The target is a DUF732 domain-containing protein from Mycobacteriaceae. Its site is a largely helical surface that mixes acidic and hydrophobic side chains, and the binder is a nanobody.

Target sequence: MRALTAVLATFLTSVLLAAPTAADPDTDFTNELHTYGIYGQPDYHAWIAKTTCERLHRGIDKDVYASATFVGRNLTHDTTTGQAWQFLAAALGTYCSDQLVRFDAATQ

Starting nanobody: QVQLQESGGGLVQPGGSLRLSCAASGFTFSDYDMYWVRQAPEKGLEWVSTINRNGNNKYYKDSVKGRFTVSRDNAKNTLYLQMNSLKPEDAAQYYCARLDVRYHPRIYRGQGTQVTVSS

A model of the two together, with the target as the first chain:
């Protein structure tokens, strides 16, 4: 009668392996962009987004309008003004959430 | 109409804990990433924490990492912020927030709840 000890070990291993895997930020960003109809190379989109965050941090972009211009310049030719804003909002929300407060009505 | 209502603020001693809640209505809560932002008197609005729409990814301002925990209950349309080891610099009006991205992006936030840390 040795079946009781094997059941306990298997149960604990199962629980640990069932833990949900968090999606990485680049995947979340790409999926959000798709909801806006923005498609392209995920690594290039992530580069634009991270560069935008760096430009805001370093003061190269003085405001979100300068950042939206940078974003629009680096996306495909058919990107609308609205899509450039949606890209910018998703980029800040994903890679530099500390900058999201730039979209508060009191600061615009 | 979209509504966000924060609660759970109060006065606490340094090292104390508070749990903030945000009741959401008027929109499909589970479709939106949610944010905690705060504002101290005569200071600008400051980002504190982000949680994505399904709750799998959580992000924190560096100065609150390890002390604050964001969570959400999509079945109850409620956002939470557990704040432990509170410091005087954490004293602020705390807002839960949603980002509206249809046009020029805008933060939508509630009325806020006050957190005061006595020294």
């Amino acid at each position: 009668m040795r079946a009781l000890t094997a059941v306990l070990a298997t149960f604990l291993t199962s629980v640990l392996l069932a833990a949900p895997t968090a999606a990485d930020p680049d995947t979340d960003f790409t999926n959000e962009l798709h909801t806006y109809g923005i498609y392209g190379q995920p690594d290039y989109h992530a580069w634009i987004a991270k560069t935008t965050c760096e430009r805001l941090h370093r003061g190269i972009d003085k405001d979100v309008y300068a950042s939206a211009t940078f974003v629009g310049r680096n996306l495909t030719h058919d990107t609308t003004t609205g899509q450039a804003w949606q890209f910018l909002a998703a980029a800040l929300g994903t890679y530099c959430s500390d900058q999201l407060v730039r979209f508060d009505a009191a600061t615009q | 109409q979209v509504q966000l209502q924060e609660s759970g603020g109060g006065l606490v001693q340094p090292g104390g804990s508070l749990r903030l809640s945000c009741a959401a209505s008027g929109f499909t809560f589970s479709d939106y990433d949610m944010y905690w932002v705060r504002q101290a008197p005569e200071k600008g609005l400051e980002w504190v924490s982000t949680i994505n729409r399904n709750g799998n990814n959580k992000y924190y301002k560096d100065s609150v990492k390890g002390r604050f925990t964001v969570s959400r209950d999509n079945a109850k349309n409620t956002l939470y912020l557990q704040m432990n080891s509170l410091k005087p610099e954490d004293a602020a009006q705390y807002y839960c927030a949603r980002l509206d991205v249809r046009y020029h992006p805008r933060i939508y936030r509630g009325q806020g709840t006050q957190v005061t840390v006595s020294s």

Residues are numbered sequentially along each chain, not by an antibody scheme. Nothing here is measured in a lab: the structures are predicted, and each effect is judged by computation.

Initially, the nanobody's CDR1 and CDR2 loops lie near the target's acidic Asp28 and Glu32, while CDR3 covers its aromatic Tyr36, Tyr65, Trp85 and Phe103. Each mutant is built from, and compared with, the best design so far.

The first mutant combines Y59N in CDR2 with L99I in CDR3, and the modelled interaction gets much weaker. Beforehand, Tyr59 grazes target Pro25 and Asp28, and Leu99 rests on target Phe103. The mutant cannot be placed reliably, so neither mutation can be singled out.

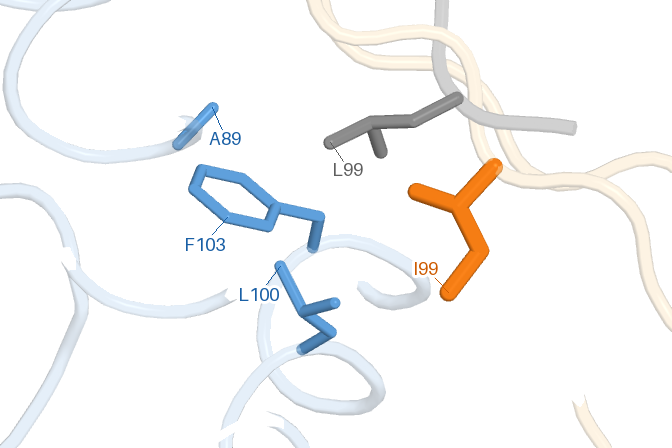
L99I near target Ala89, Leu100 and Phe103, with the old side chain gray, the new one orange and target residues blue. In every panel, a dashed line is a polar contact in that particular model; the description keeps to bonds found in a majority of the models.

N57S, in CDR2, strengthens the modelled interaction and is carried forward. Asn57 hydrogen-bonds to target Asp28 and the Ala23 backbone, whereas serine keeps only the Asp28 bond. Binder Val101 also loses its backbone bond to target Gln86, so the contacts do not explain the gain.

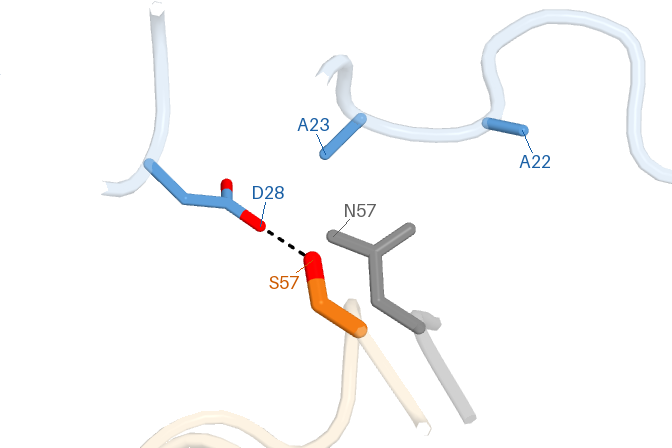
N57S beside target Ala23 and Asp28.

With P105Y in CDR3, the modelled interaction becomes far weaker. Proline nestles against target Trp85, Ala89 and Phe103. Tyrosine keeps only Trp85, and binder His104 loses its contact with that residue, suggesting that the larger ring does not fit.

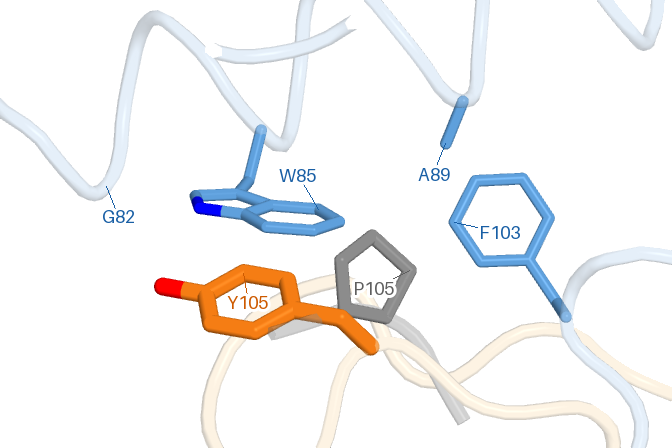
P105Y among target Trp85, Ala89 and Phe103.

Pairing Y35W in CDR1 with R53L in CDR2 greatly weakens the modelled interaction. In the best design so far, Tyr35 lies against target Leu100 and Arg53 forms a salt bridge with target Glu32. Added bulk or lost charge could be responsible, but the mutant has no dependable pose to inspect.

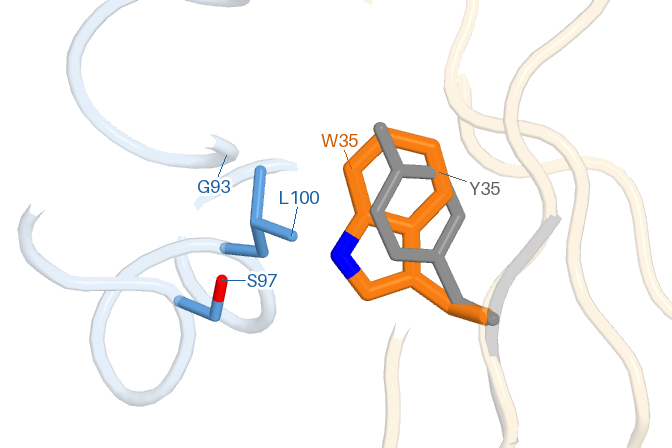
Y35W, laid onto the earlier pose, near target Gly93, Ser97 and Leu100.

Y59T with P105I also leaves the modelled interaction much weaker. The mutations remove Tyr59, now hydrogen-bonded to target Asp28, and the proline that fits between target Trp85 and Phe103. Where the replacements would sit is uncertain.

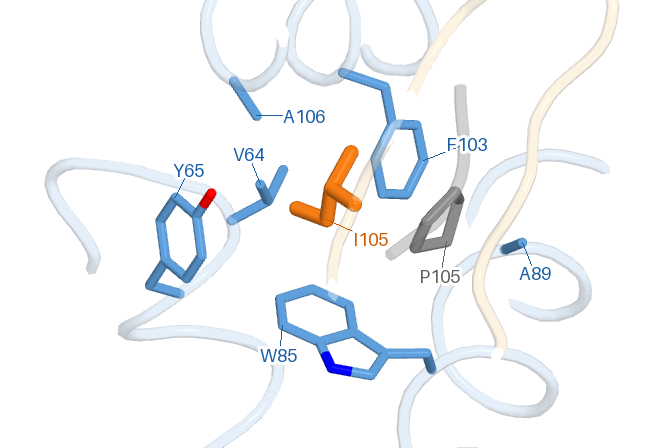
P105I near target Tyr65, Trp85, Ala89 and Phe103.

Next come T50K in CDR2 and I107L in CDR3, and the modelled interaction gets stronger. Thr50 hardly reaches the target, but the longer, positive lysine forms a salt bridge with target Glu32. Leu107 gives up isoleucine's packing on target Val101 and Asp104, keeps its packing and backbone bond with Phe103, and adds a backbone bond to Ala105. Binder Tyr108 also settles against that alanine. Either mutation may supply the gain, and both are kept.

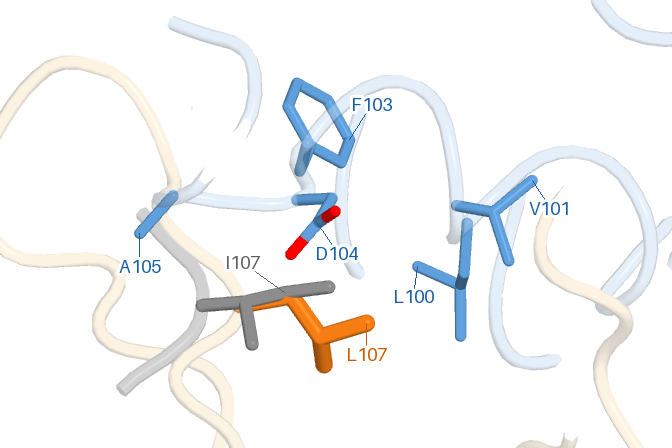
I107L alongside target Val101, Phe103, Asp104 and Ala105.

The modelled interaction weakens when Y59R is combined with R106I in CDR3. Tyr59 had packed against target Ala23 and Pro25 and bonded to Asp28; arginine turns instead to target Thr94, bonding to its backbone. Ile106 leans on target Ala105, which Arg106 only brushed. The new contacts apparently do not repay what is lost.

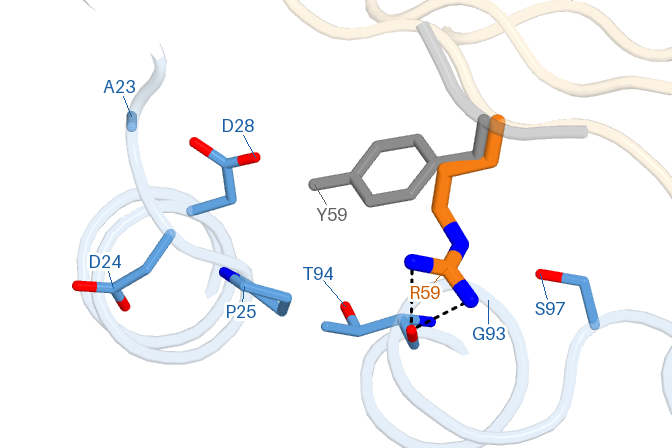
Y59R with target Ala23, Pro25, Asp28 and Thr94.

K58I in CDR2 and Y103I in CDR3 leave the modelled interaction about the same. Ile58 picks up target Pro20 as binder Tyr59 loses target Ala23, and binder position 103 only skims target Trp85 with either side chain. Both positions seem peripheral, and neither mutation is kept.

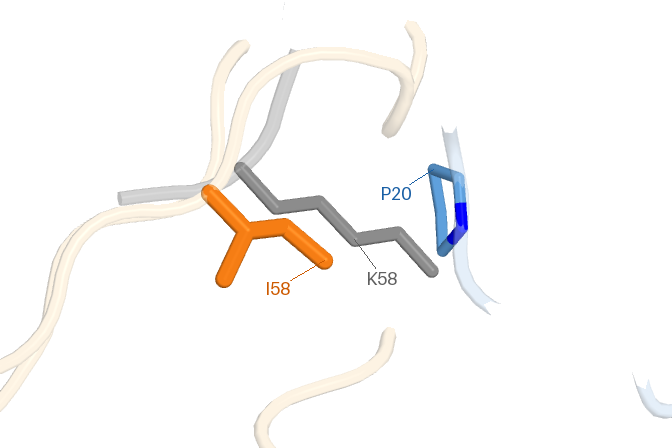
K58I next to target Pro20.

With S57A and Y59K, the modelled interaction is again essentially unchanged. Both positions lose their hydrogen bonds to target Asp28, while Lys59 finds the backbone of target Thr94. The Asp28 bonds thus appear replaceable, at least in this combination. The best design so far stands.

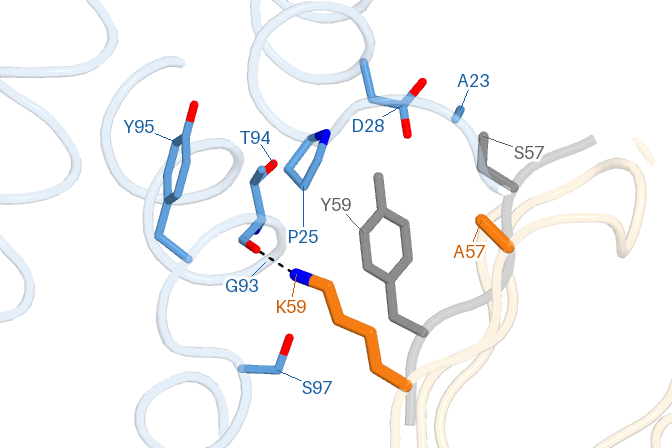
Y59K and S57A near target Pro25, Asp28 and Thr94.

Y59F plus L107R makes the modelled interaction far weaker. Phenylalanine lacks the hydroxyl for bonding to target Asp28, and arginine puts a charge where leucine lay against target Phe103. Either could matter, but no trustworthy pose emerges.

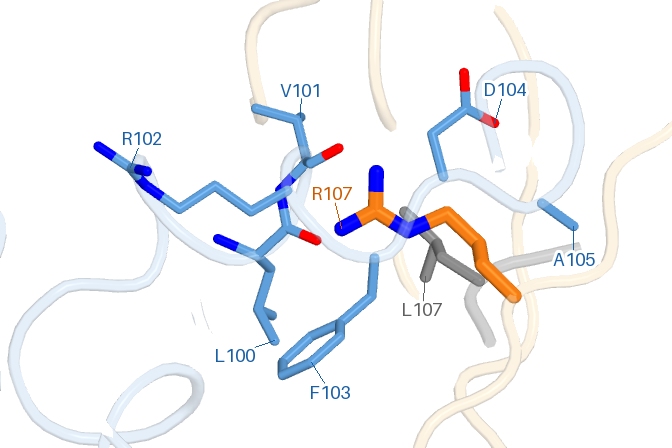
L107R, laid onto the earlier pose, near target Phe103, Asp104 and Ala105.

D33W in CDR1 and H104I in CDR3 together give a stronger modelled interaction. Asp33 held a negative charge close to target Glu32; tryptophan instead hydrogen-bonds to that glutamate and lies against target Asp28. Binder Arg53 also regains its salt bridge to target Glu32. Ile104 stays against target Tyr65 and Trp85, without histidine's hydrogen bonds or its contact with target Phe103. Relief of charge repulsion is a plausible cause, though the mutations are not tested separately. Both are carried forward.

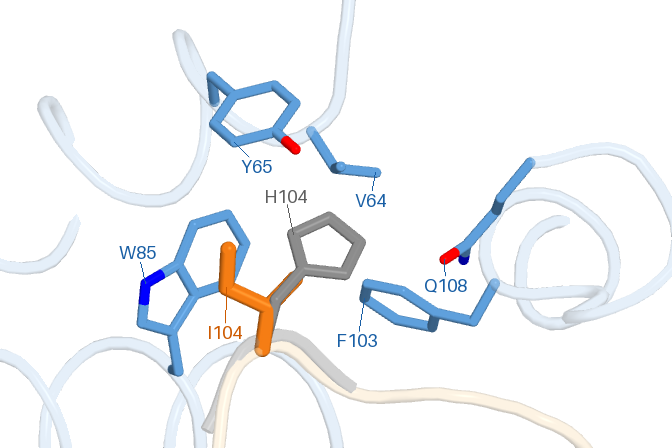
H104I among target Tyr65, Trp85, Phe103 and Gln108.

P105G sharply weakens the modelled interaction. Glycine scarcely reaches target Trp85 and Phe103, and other contacts rearrange, with binder Val101 leaving target Tyr36 and binder Arg53 losing its salt bridge. Since both glycine and tyrosine fare badly here, proline's compact shape and rigid backbone probably matter.

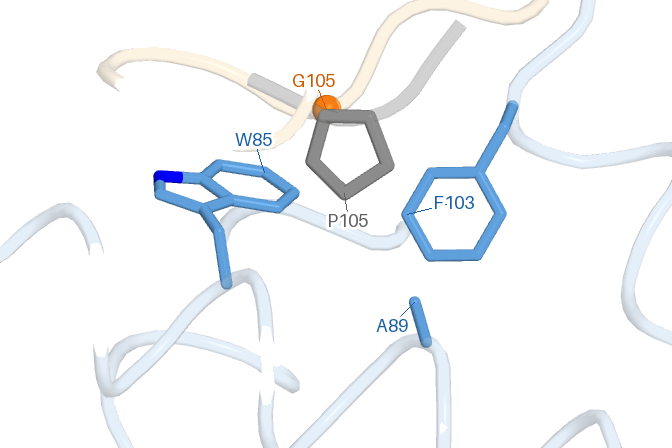
P105G facing target Trp85, Ala89 and Phe103.

Combining L99R and P105W yields a much weaker modelled interaction. The nanobody shifts: Arg99 leaves target Phe103 for a salt bridge with Glu32, and Trp105 meets target Val64 and Phe103. Binder Val101 loses its packing on target Tyr36 and Gln86. Attractive new contacts may not compensate for a disturbed CDR3.

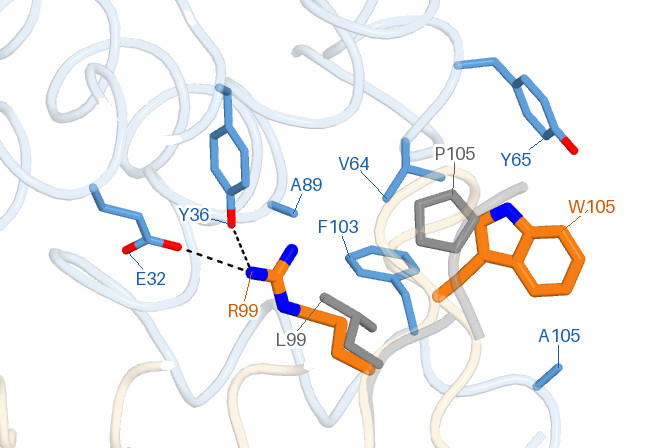
P105W and L99R near target Glu32, Val64, Ala89 and Phe103, with the old binder laid onto the new pose.

For W33H with R106T, the modelled interaction holds about steady. Histidine keeps the hydrogen bond to target Glu32 but not the packing on Asp28, hinting that tryptophan's bulk is dispensable. Thr106 bonds to target Gln108, which arginine had rested against, and touches target Ala105. Neither mutation is retained.

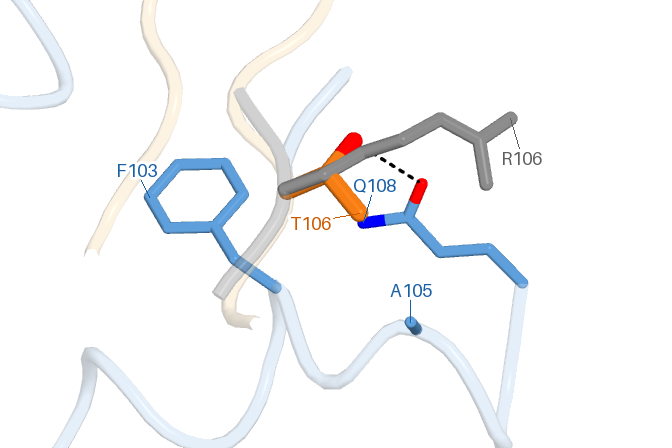
R106T beside target Phe103, Ala105 and Gln108.

The mutant carrying Y35T and Y59F has a far weaker modelled interaction. The short threonine loses Tyr35's contact with target Leu100, and Phe59 moves from the tyrosine's partners to target Glu32. Binder Trp33 and Arg53 both lose their bonds to that glutamate, so the disturbance extends beyond the mutated positions.

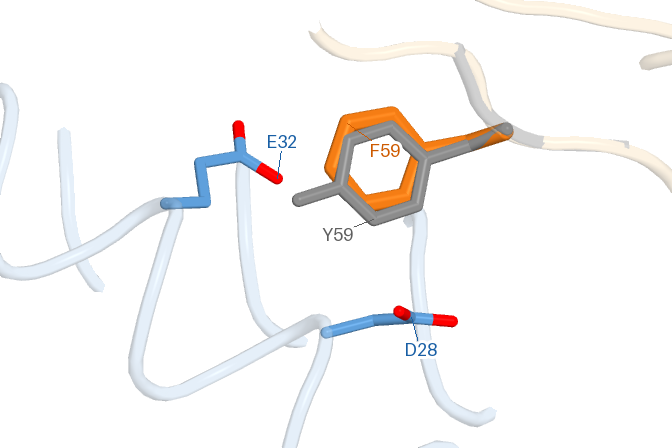
Y59F near target Asp28 and Glu32, with the old binder laid onto the new pose.

On its own, Y59P makes the modelled interaction much weaker. Proline touches target Asp28 without bonding to it and loses Ala23 and Pro25, while binder Trp33 and Arg53 again lose their bonds to target Glu32. Because lysine was tolerated here alongside S57A, proline's backbone constraint may matter more than the missing tyrosine.

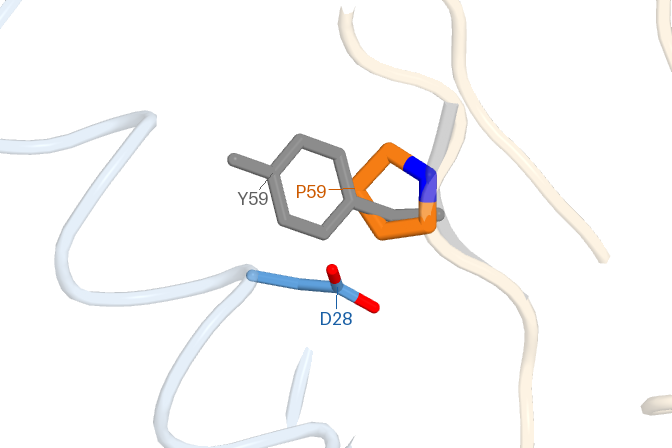
Y59P beside target Asp28, with the old binder laid onto the new pose.

R53K together with L107I weakens the modelled interaction. Lysine keeps arginine's charge but not its salt bridge to target Glu32, perhaps for lack of reach. Ile107 returns to its starting contacts, giving up the backbone bond to target Ala105, which binder Tyr108 also leaves. Even conservative mutations can cost contacts.

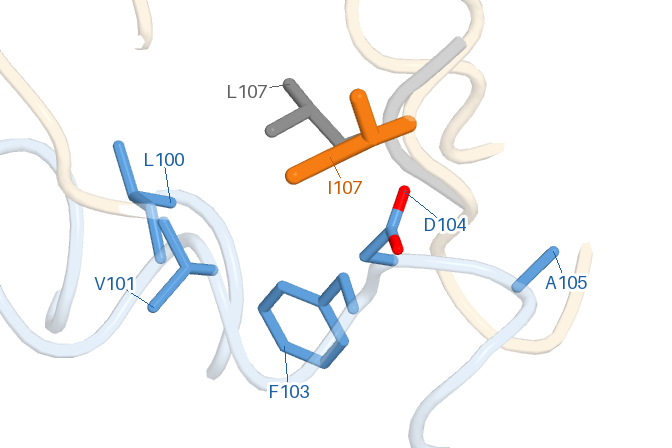
L107I alongside target Val101, Phe103, Asp104 and Ala105.

When S57Y joins V101L in CDR3, the modelled interaction gets far weaker. Tyr57 loses serine's bond to target Asp28 and finds no lasting partner. Leu101 still meets target Tyr36 and Gln86 but lacks valine's backbone bond to the latter. Binder Trp33 and Arg53 lose their bonds to target Glu32, which binder Lys50 takes up; extra bulk may be displacing the loops.

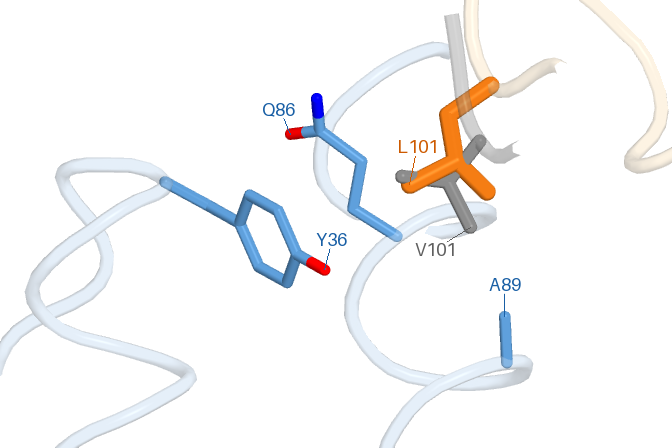
V101L among target Tyr36, Gln86 and Ala89.

S57R and L107W produce a weaker modelled interaction. Locally both look favorable: Arg57 forms a salt bridge with target Asp28, and Trp107 covers target Leu100 and Phe103, its backbone bonds moving to target Asp104 and Ala106. However, binder Trp33 loses its contacts and framework Leu45 leaves target Asp104, which may outweigh the gains.

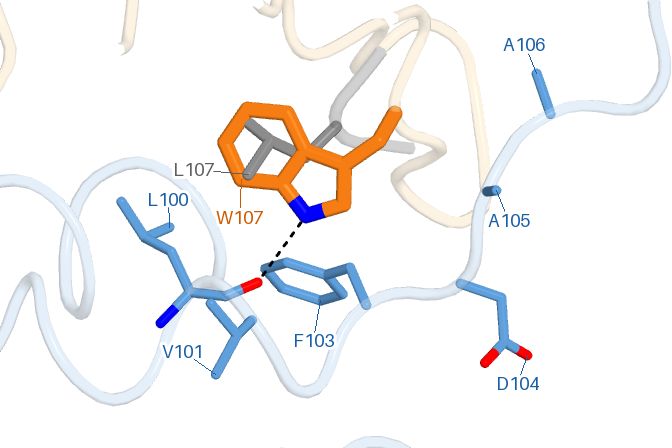
L107W near target Leu100, Phe103, Asp104 and Ala106.

The best design overall carries D33W, T50K, N57S, H104I and I107L. Its interface is confidently predicted, and its modelled interaction is much stronger than the starting nanobody's.

Final nanobody: QVQLQESGGGLVQPGGSLRLSCAASGFTFSDYWMYWVRQAPEKGLEWVSKINRNGNSKYYKDSVKGRFTVSRDNAKNTLYLQMNSLKPEDAAQYYCARLDVRYIPRLYRGQGTQVTVSS

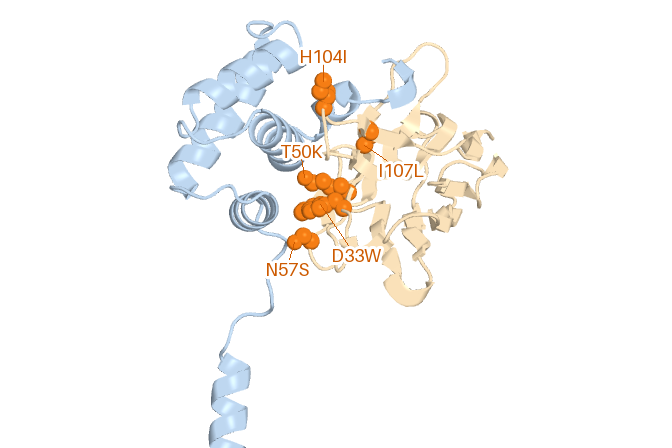
The final complex, with the target pale blue, the binder pale orange and the mutated side chains as orange spheres.

Facing target Asp28 and Glu32, the predictions favor hydrogen-bond donors and well-placed positive charge: tryptophan or histidine at binder position 33, Arg53, a small residue at 57, and Tyr59, although lysine can substitute there alongside S57A. Binder Lys50 ends up bonded to the backbone of target Gly93.

Over the target's aromatic patch, they favor a compact, hydrophobic CDR3 built from Leu99, Val101, Ile104 and especially Pro105, with Leu107 pairing its backbone with target Phe103 and Ala105. Binder Tyr35 covers target Leu100, and framework Leu45, Trp47 and Arg109 add support. The predictions argue against replacing binder Pro105 or putting proline at 59. Less certainly, since the evidence comes from paired mutations, they also disfavor changing Tyr35 or Leu99, placing an acid beside target Glu32, and adding bulk or charge that gains one contact by displacing others.